The starting design is a 92-residue minibinder that lays the face of a beta sheet against helices and loops of its target, a response regulatory domain-containing protein. All structures and outcomes here are computed, and none has been checked by experiment.

Target: MRKILAVDDDKDILEVLQFILEDSGYQVDTLSDGHQLFECLNNSLPDLILMDIMLNGLDGRDLCKNVKLNIKTHSIPVIMISASHTISDVLKQDCAPDDFLAKPFDINILLNKIQRQFAA

Starting design: QRVERLREAALEIIREIGGELGDAEFPDDAISSELTPQGRFVFRFRAKVDGELARFKAIFWRQSDPRVYQAYVLVRRGGRTAVYERIVRLRQ

The sheet covers a hydrophobic patch formed by the target's Ile13, Val16, Phe19, Pro104, Phe105 and Ile107. Acidic residues border the patch, and the binder's Arg40, Lys57 and Arg76 form salt bridges along that border.

The first variant has arginine in place of both Lys57 and Tyr72. The lysine pairs with target Asp12 and Glu15, while the tyrosine rests against target Val16, Phe105 and Ile107 and hydrogen-bonds to the Phe105 backbone. The variant ranks worse than the starting design, which remains the baseline. Its placement is uncertain. Burying a charge at position 72 is a plausible cause, though neither mutation is isolated.

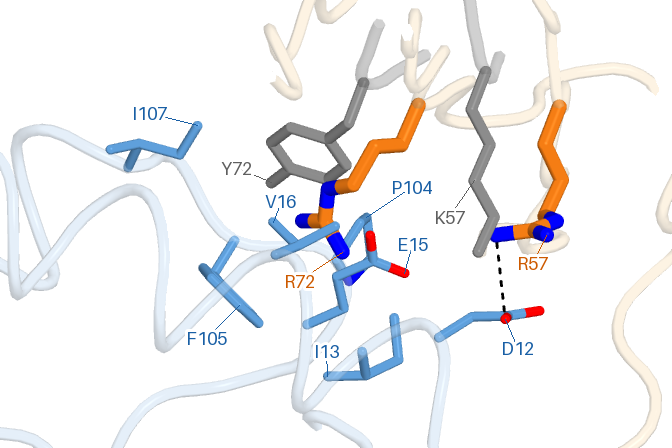
Arginine in place of Tyr72 and Lys57, with old side chains gray, new ones orange, and target residues, including Asp12, Glu15, Val16 and Phe105, blue. Throughout, dashed lines are the polar contacts of just the one model drawn; the text follows the consensus of the predictions, so the two can differ.

Next, glutamate goes in place of both Arg40, which pairs with target Asp10 and touches Ile13, and Leu74, which lies against target Glu15 and Phe19. Predicted binding is weaker. No reliable arrangement of the complex emerges, but both new carboxylates would face an acidic surface that probably repels them.

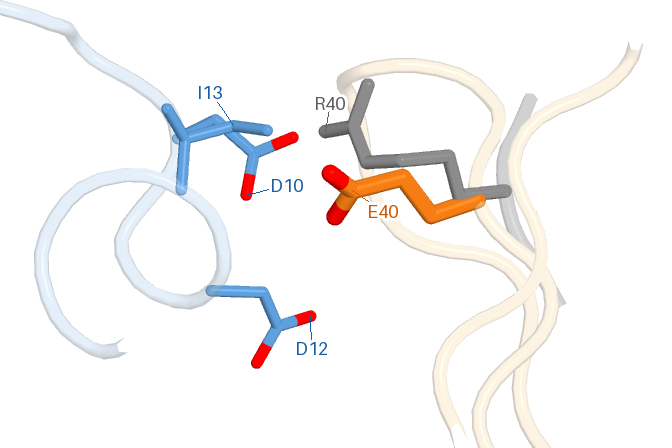
Glutamate in place of Arg40, laid onto the earlier pose beside target Asp10, Asp12 and Ile13.

Phenylalanine in place of Tyr72 removes only the hydroxyl from the ring that sits among target Val16, Phe105 and Ile107. This scores below the baseline. The binder cannot be placed with confidence, but the likely loss is the hydrogen bond to the target's Phe105 backbone.

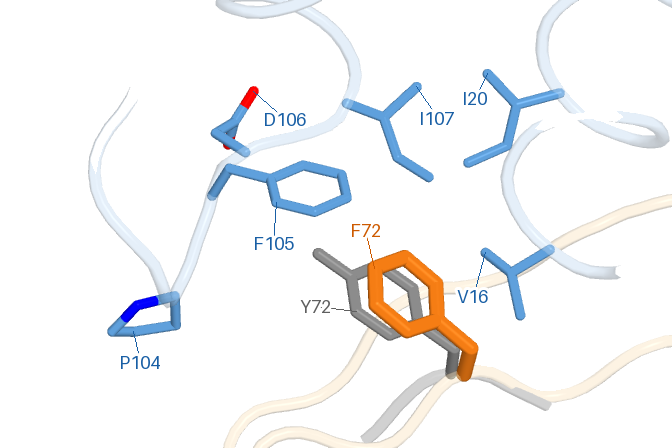
Phenylalanine in place of Tyr72, with target Val16, Pro104, Phe105 and Ile107.

Another variant combines tryptophan in place of Arg76 with valine in place of Glu85. The arginine pairs with target Glu15 and touches Phe19, and the glutamate touches target Ile107 near the like-charged Asp106. The ranking is essentially unchanged. Tryptophan lies against target Glu15 and Phe19, valine keeps the Ile107 contact, and binder Gln70 leaves target Pro104. Relieving a repulsion may offset losing a salt bridge, and neither mutation is kept.

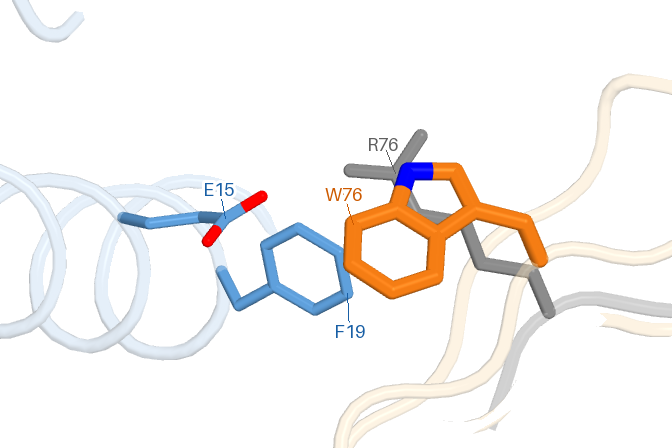
Tryptophan in place of Arg76, with target Glu15 and Phe19.

Serine in place of Trp61 changes a residue that leans on target Ile13 and Pro104. The variant is predicted to bind worse, and its position on the target is unresolved. A small polar side chain presumably leaves this part of the hydrophobic patch uncovered.

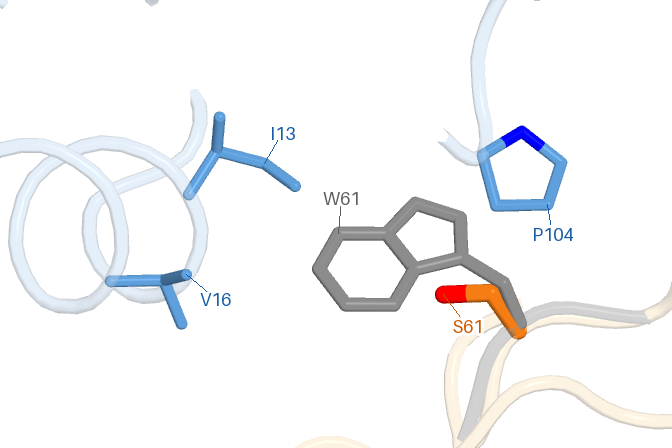
Serine in place of Trp61, laid onto the earlier pose beside target Ile13, Val16 and Pro104.

Lysine goes in place of Thr81, which touches target Phe19. This ranks far better and becomes the baseline. The lysine keeps that contact and adds a salt bridge to target Glu22, while binder Val83 gains target Ile107 and binder Ile59 loses target Asp12. Lysine seems well suited because its hydrocarbon stem can lie along the aromatic ring while its amine reaches the acidic border.

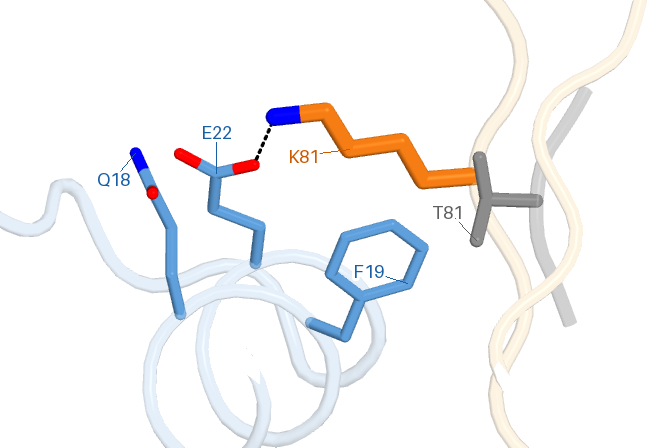
Lysine in place of Thr81, with target Gln18, Phe19 and Glu22.

With phenylalanine in place of Gln38, a loop residue resting on target Asp10, the design scores level with the baseline, which stays. The ring finds no steady partner, although binder Trp61 picks up target Lys103. An aromatic group apparently has little to offer this acidic loop of the target.

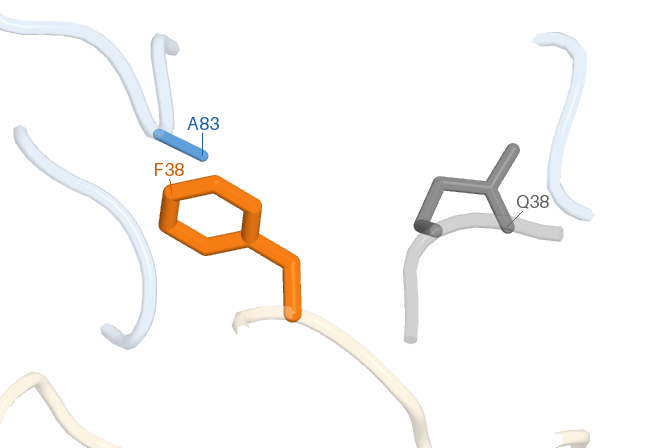
Phenylalanine in place of Gln38, with the old binder laid onto the new pose and target Ala83 drawn.

Arginine in place of Gln38 comes together with serine in place of Ala82. The glutamine touches target Asp10, and the alanine only grazes target Phe19. Predicted affinity is higher, and both mutations are carried forward. Arg38 forms salt bridges with target Asp9 and Asp10, Ser82 just brushes target Phe19 and Asp23, and binder Arg76 loses its bridge to target Glu15. The new charge pairing could explain the gain, but the two mutations are not tested apart.

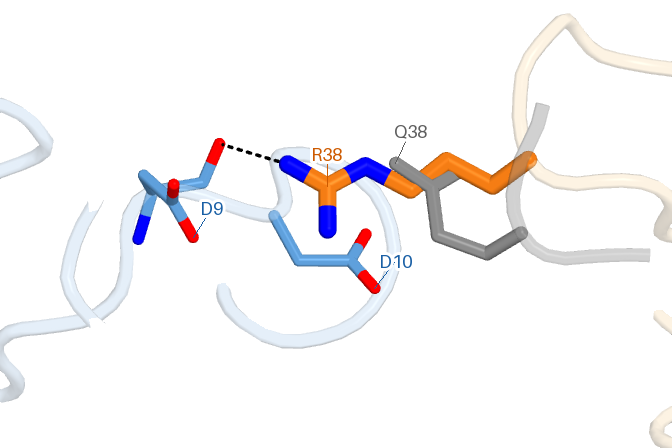
Arginine in place of Gln38, with target Asp9 and Asp10.

Valine in place of Leu74 is paired with glutamate in place of Lys81. The leucine covers target Glu15, Val16 and Phe19, and the lysine engages target Phe19 and Glu22. The pair ranks far worse and yields no trustworthy pose. Glutamate would set a like charge beside target Glu22, and valine may be too short to fill the leucine's space; either or both could be responsible.

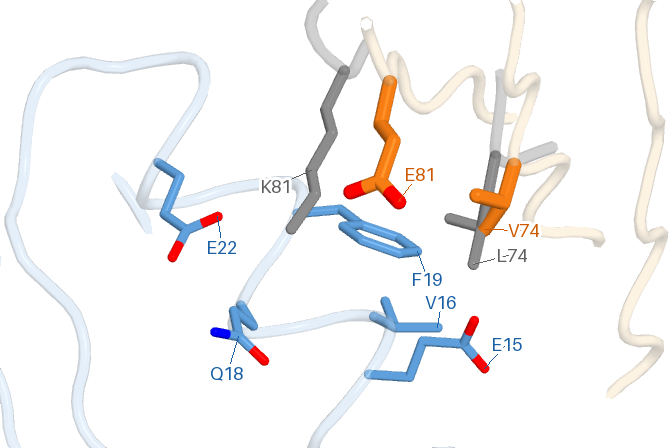
Valine in place of Leu74 and glutamate in place of Lys81, with target Glu15, Val16, Phe19 and Glu22.

Arginine in place of Gly19 alters a position in the binder's helix that has no lasting contact with the target. Predicted binding stays about the same, and the glycine is retained. The arginine makes no steady contact either, so its charge is probably too remote to matter.

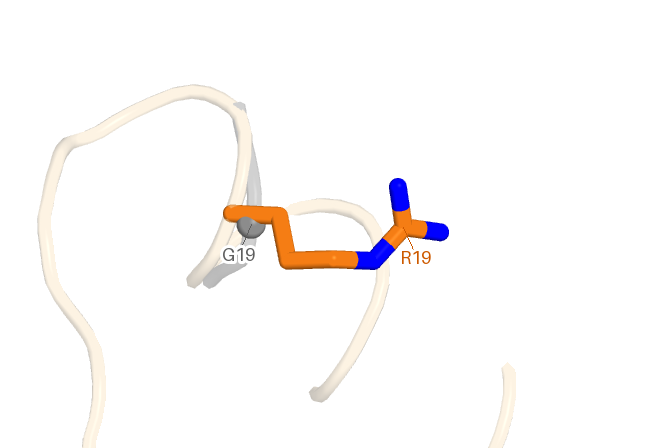
Arginine in place of Gly19, with no target residue close enough to draw.

Lysine is then put in place of Glu85, which sits near target Asp106, touches Ile107 and, in this baseline, hydrogen-bonds to the Ile107 backbone. The variant scores far below the baseline. Lysine does form a salt bridge with target Asp106, but both interactions with Ile107 disappear, as does the hydrogen bond from binder Gln70 to the target's Phe105 backbone. A close fit against this loop appears to matter more than matching its charge.

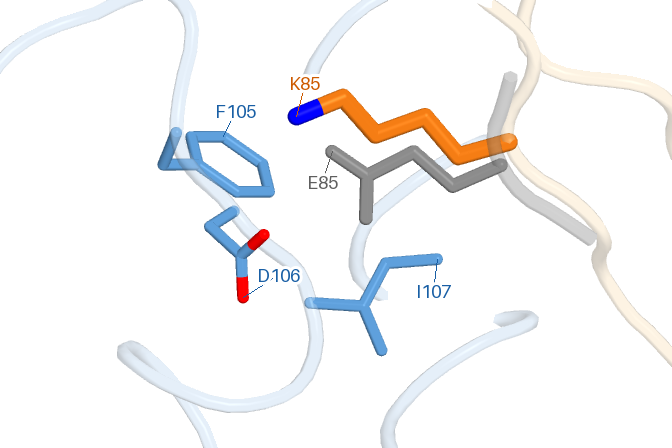
Lysine in place of Glu85, with target Phe105, Asp106 and Ile107.

The next variant has phenylalanine in place of Trp61, which touches target Ile13 and Pro104, and asparagine in place of Glu85, beside target Asp106 and Ile107. It is predicted to bind better and takes over as the baseline. Phe61 keeps the old contacts and adds target Asp12 and Val16, while Asn85 preserves the packing and backbone hydrogen bond at target Ile107 without a negative charge. Binder Thr36 and Arg40 also meet target Asp12, the threonine with a hydrogen bond. A better-fitting ring and reduced repulsion may both contribute.

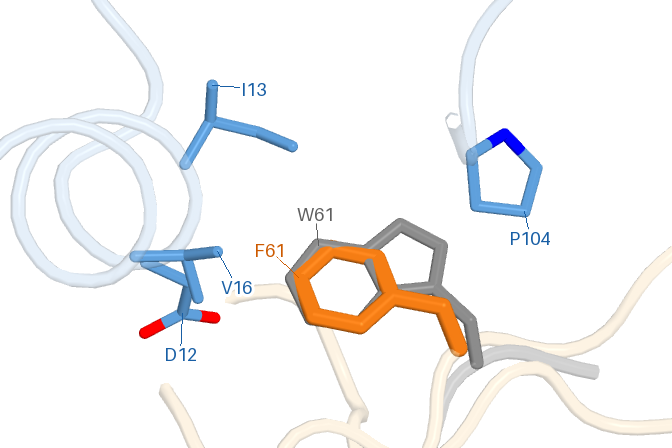
Phenylalanine in place of Trp61, with target Asp12, Ile13, Val16 and Pro104.

Isoleucine in place of Tyr84, a residue that only skims target Ile107, makes no real difference to the ranking and is not adopted. The isoleucine is just as peripheral, and binder Arg40 stops packing against target Asp12. Side chains alternate faces along a strand, so this one probably points mostly away from the interface.

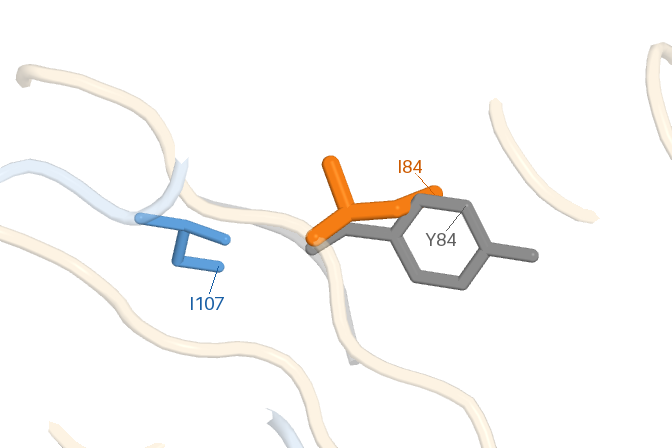
Isoleucine in place of Tyr84, with target Ile107.

Glutamate in place of Phe61 is combined with aspartate in place of Tyr84. The phenylalanine spans target Asp12, Ile13, Val16 and Pro104, whereas the tyrosine hardly reaches target Ile107. Predicted affinity is lower. Glu61 retains only target Pro104, and Asp84 stays marginal. Binder Thr36 loses target Asp12 and binder Arg38 its hydrogen bond to the target's Asp9 backbone, although binder Arg40, Arg76 and Asn85 gain contacts. Trading a ring for an acid over the hydrophobic patch is the likelier cause, but it is not isolated.

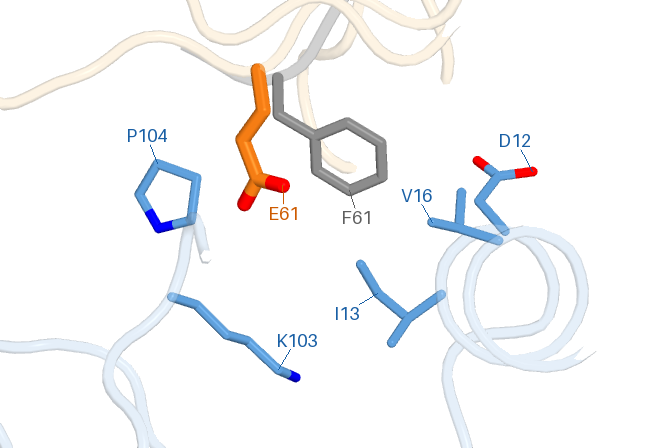
Glutamate in place of Phe61, with target Asp12, Ile13, Val16, Lys103 and Pro104.

Phenylalanine in place of Tyr72 is tried again on the current baseline, where the tyrosine still touches target Val16, Phe105 and Ile107 and bonds to the Phe105 backbone. It ranks worse. The ring keeps its neighbours but the hydrogen bond is gone; binder Phe61 also loses target Pro104, and binder Asn85 its bond to the target's Ile107 backbone. This suggests that the hydroxyl holds the sheet in register with the target loop.

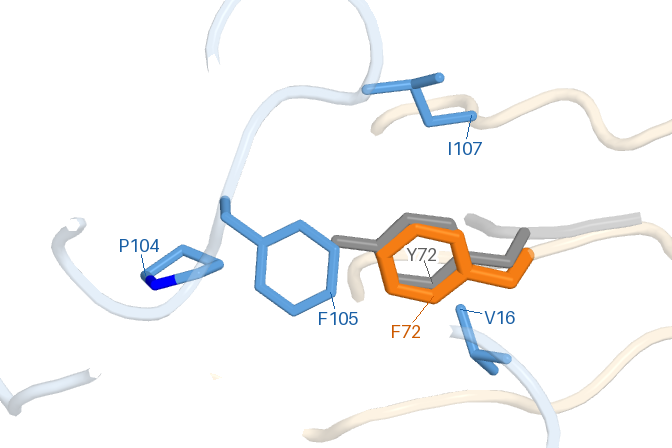
Phenylalanine in place of Tyr72, among target Val16, Pro104, Phe105 and Ile107.

Alanine in place of Val83 shortens a side chain that touches target Phe19, Ile20 and Ile107. Predicted binding is stronger, and the mutation joins the baseline. Alanine gives up target Ile107 but keeps Phe19 and Ile20, and its backbone now hydrogen-bonds to target Asp23. Binder Asn85 gains a hydrogen bond to target Asp106. The smaller side chain probably lets the strand settle closer.

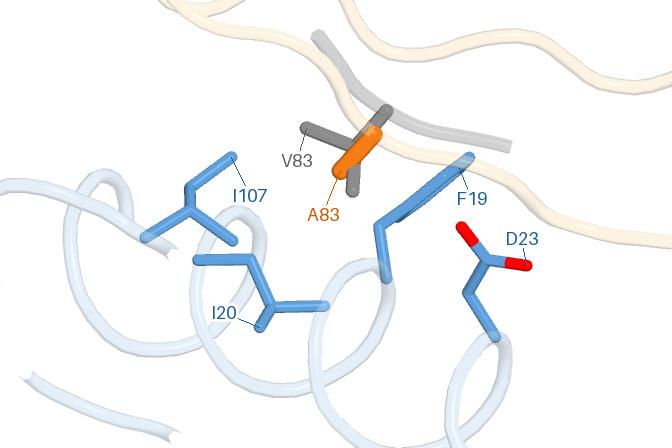
Alanine in place of Val83, with target Phe19, Ile20, Asp23 and Ile107.

With glutamate in place of Gln63, a loop residue touching target Pro104, predicted affinity is about the same and the baseline stands. Glutamate makes the same contact, which suggests that shape counts for more than charge here.

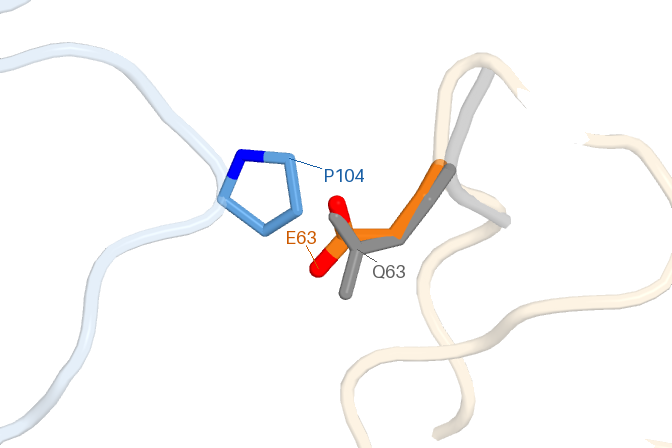
Glutamate in place of Gln63, with target Pro104.

Glutamate in place of Leu11 and proline in place of Ser64 change a helix position and a loop position of the binder, neither in steady contact with the target. The variant ranks alongside the baseline and is set aside. Neither new residue engages the target, which probably accounts for the lack of effect.

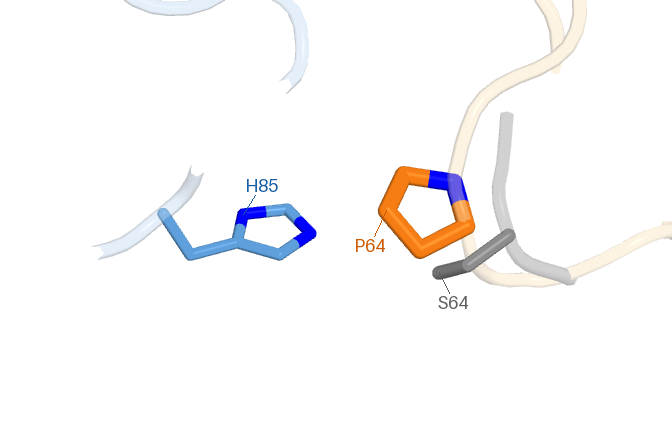
Proline in place of Ser64, with target His85.

The best design overall carries arginine in place of Gln38, phenylalanine in place of Trp61, lysine in place of Thr81, serine in place of Ala82, alanine in place of Val83 and asparagine in place of Glu85. It ranks far better than the start, and its interface is predicted with confidence.

Final design: QRVERLREAALEIIREIGGELGDAEFPDDAISSELTPRGRFVFRFRAKVDGELARFKAIFFRQSDPRVYQAYVLVRRGGRKSAYNRIVRLRQ

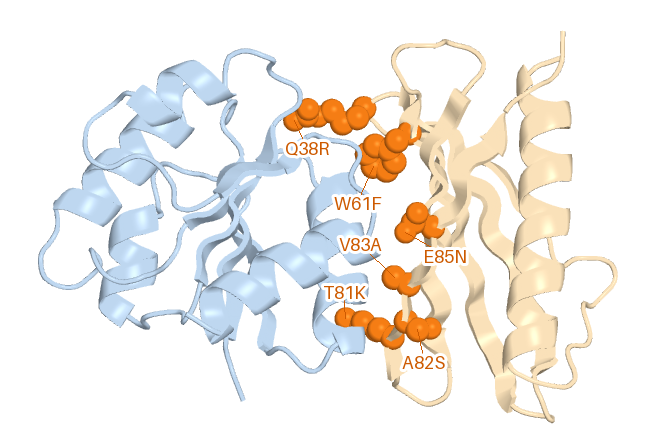
The whole final complex, with the target pale blue, the binder pale orange and the side chains that differ from the start as orange spheres.

Against this target, the predictions favor a close-fitting hydrophobic centre. On the binder, that means phenylalanine at 61 over target Ile13, Val16 and Pro104, leucine at 74 against target Val16 and Phe19, and a side chain as small as alanine at 83. They also favor hydrogen bonds to the target backbone at Phe105 and Ile107, supplied by the binder's Gln70, the hydroxyl of its Tyr72 and a neutral amide at 85. Around the centre, long basic side chains at binder positions 38, 40, 57 and 81 meet the target's Asp9, Asp10, Asp12, Glu15 and Glu22.

The predictions disfavor removing the hydroxyl at binder position 72, shrinking 61 to serine, and placing lysine at 85, where a salt bridge comes at the cost of backbone hydrogen bonds. Variants with glutamate at 40, 61, 74 or 81 also rank worse, so acids are best avoided there, although each is seen only alongside another mutation.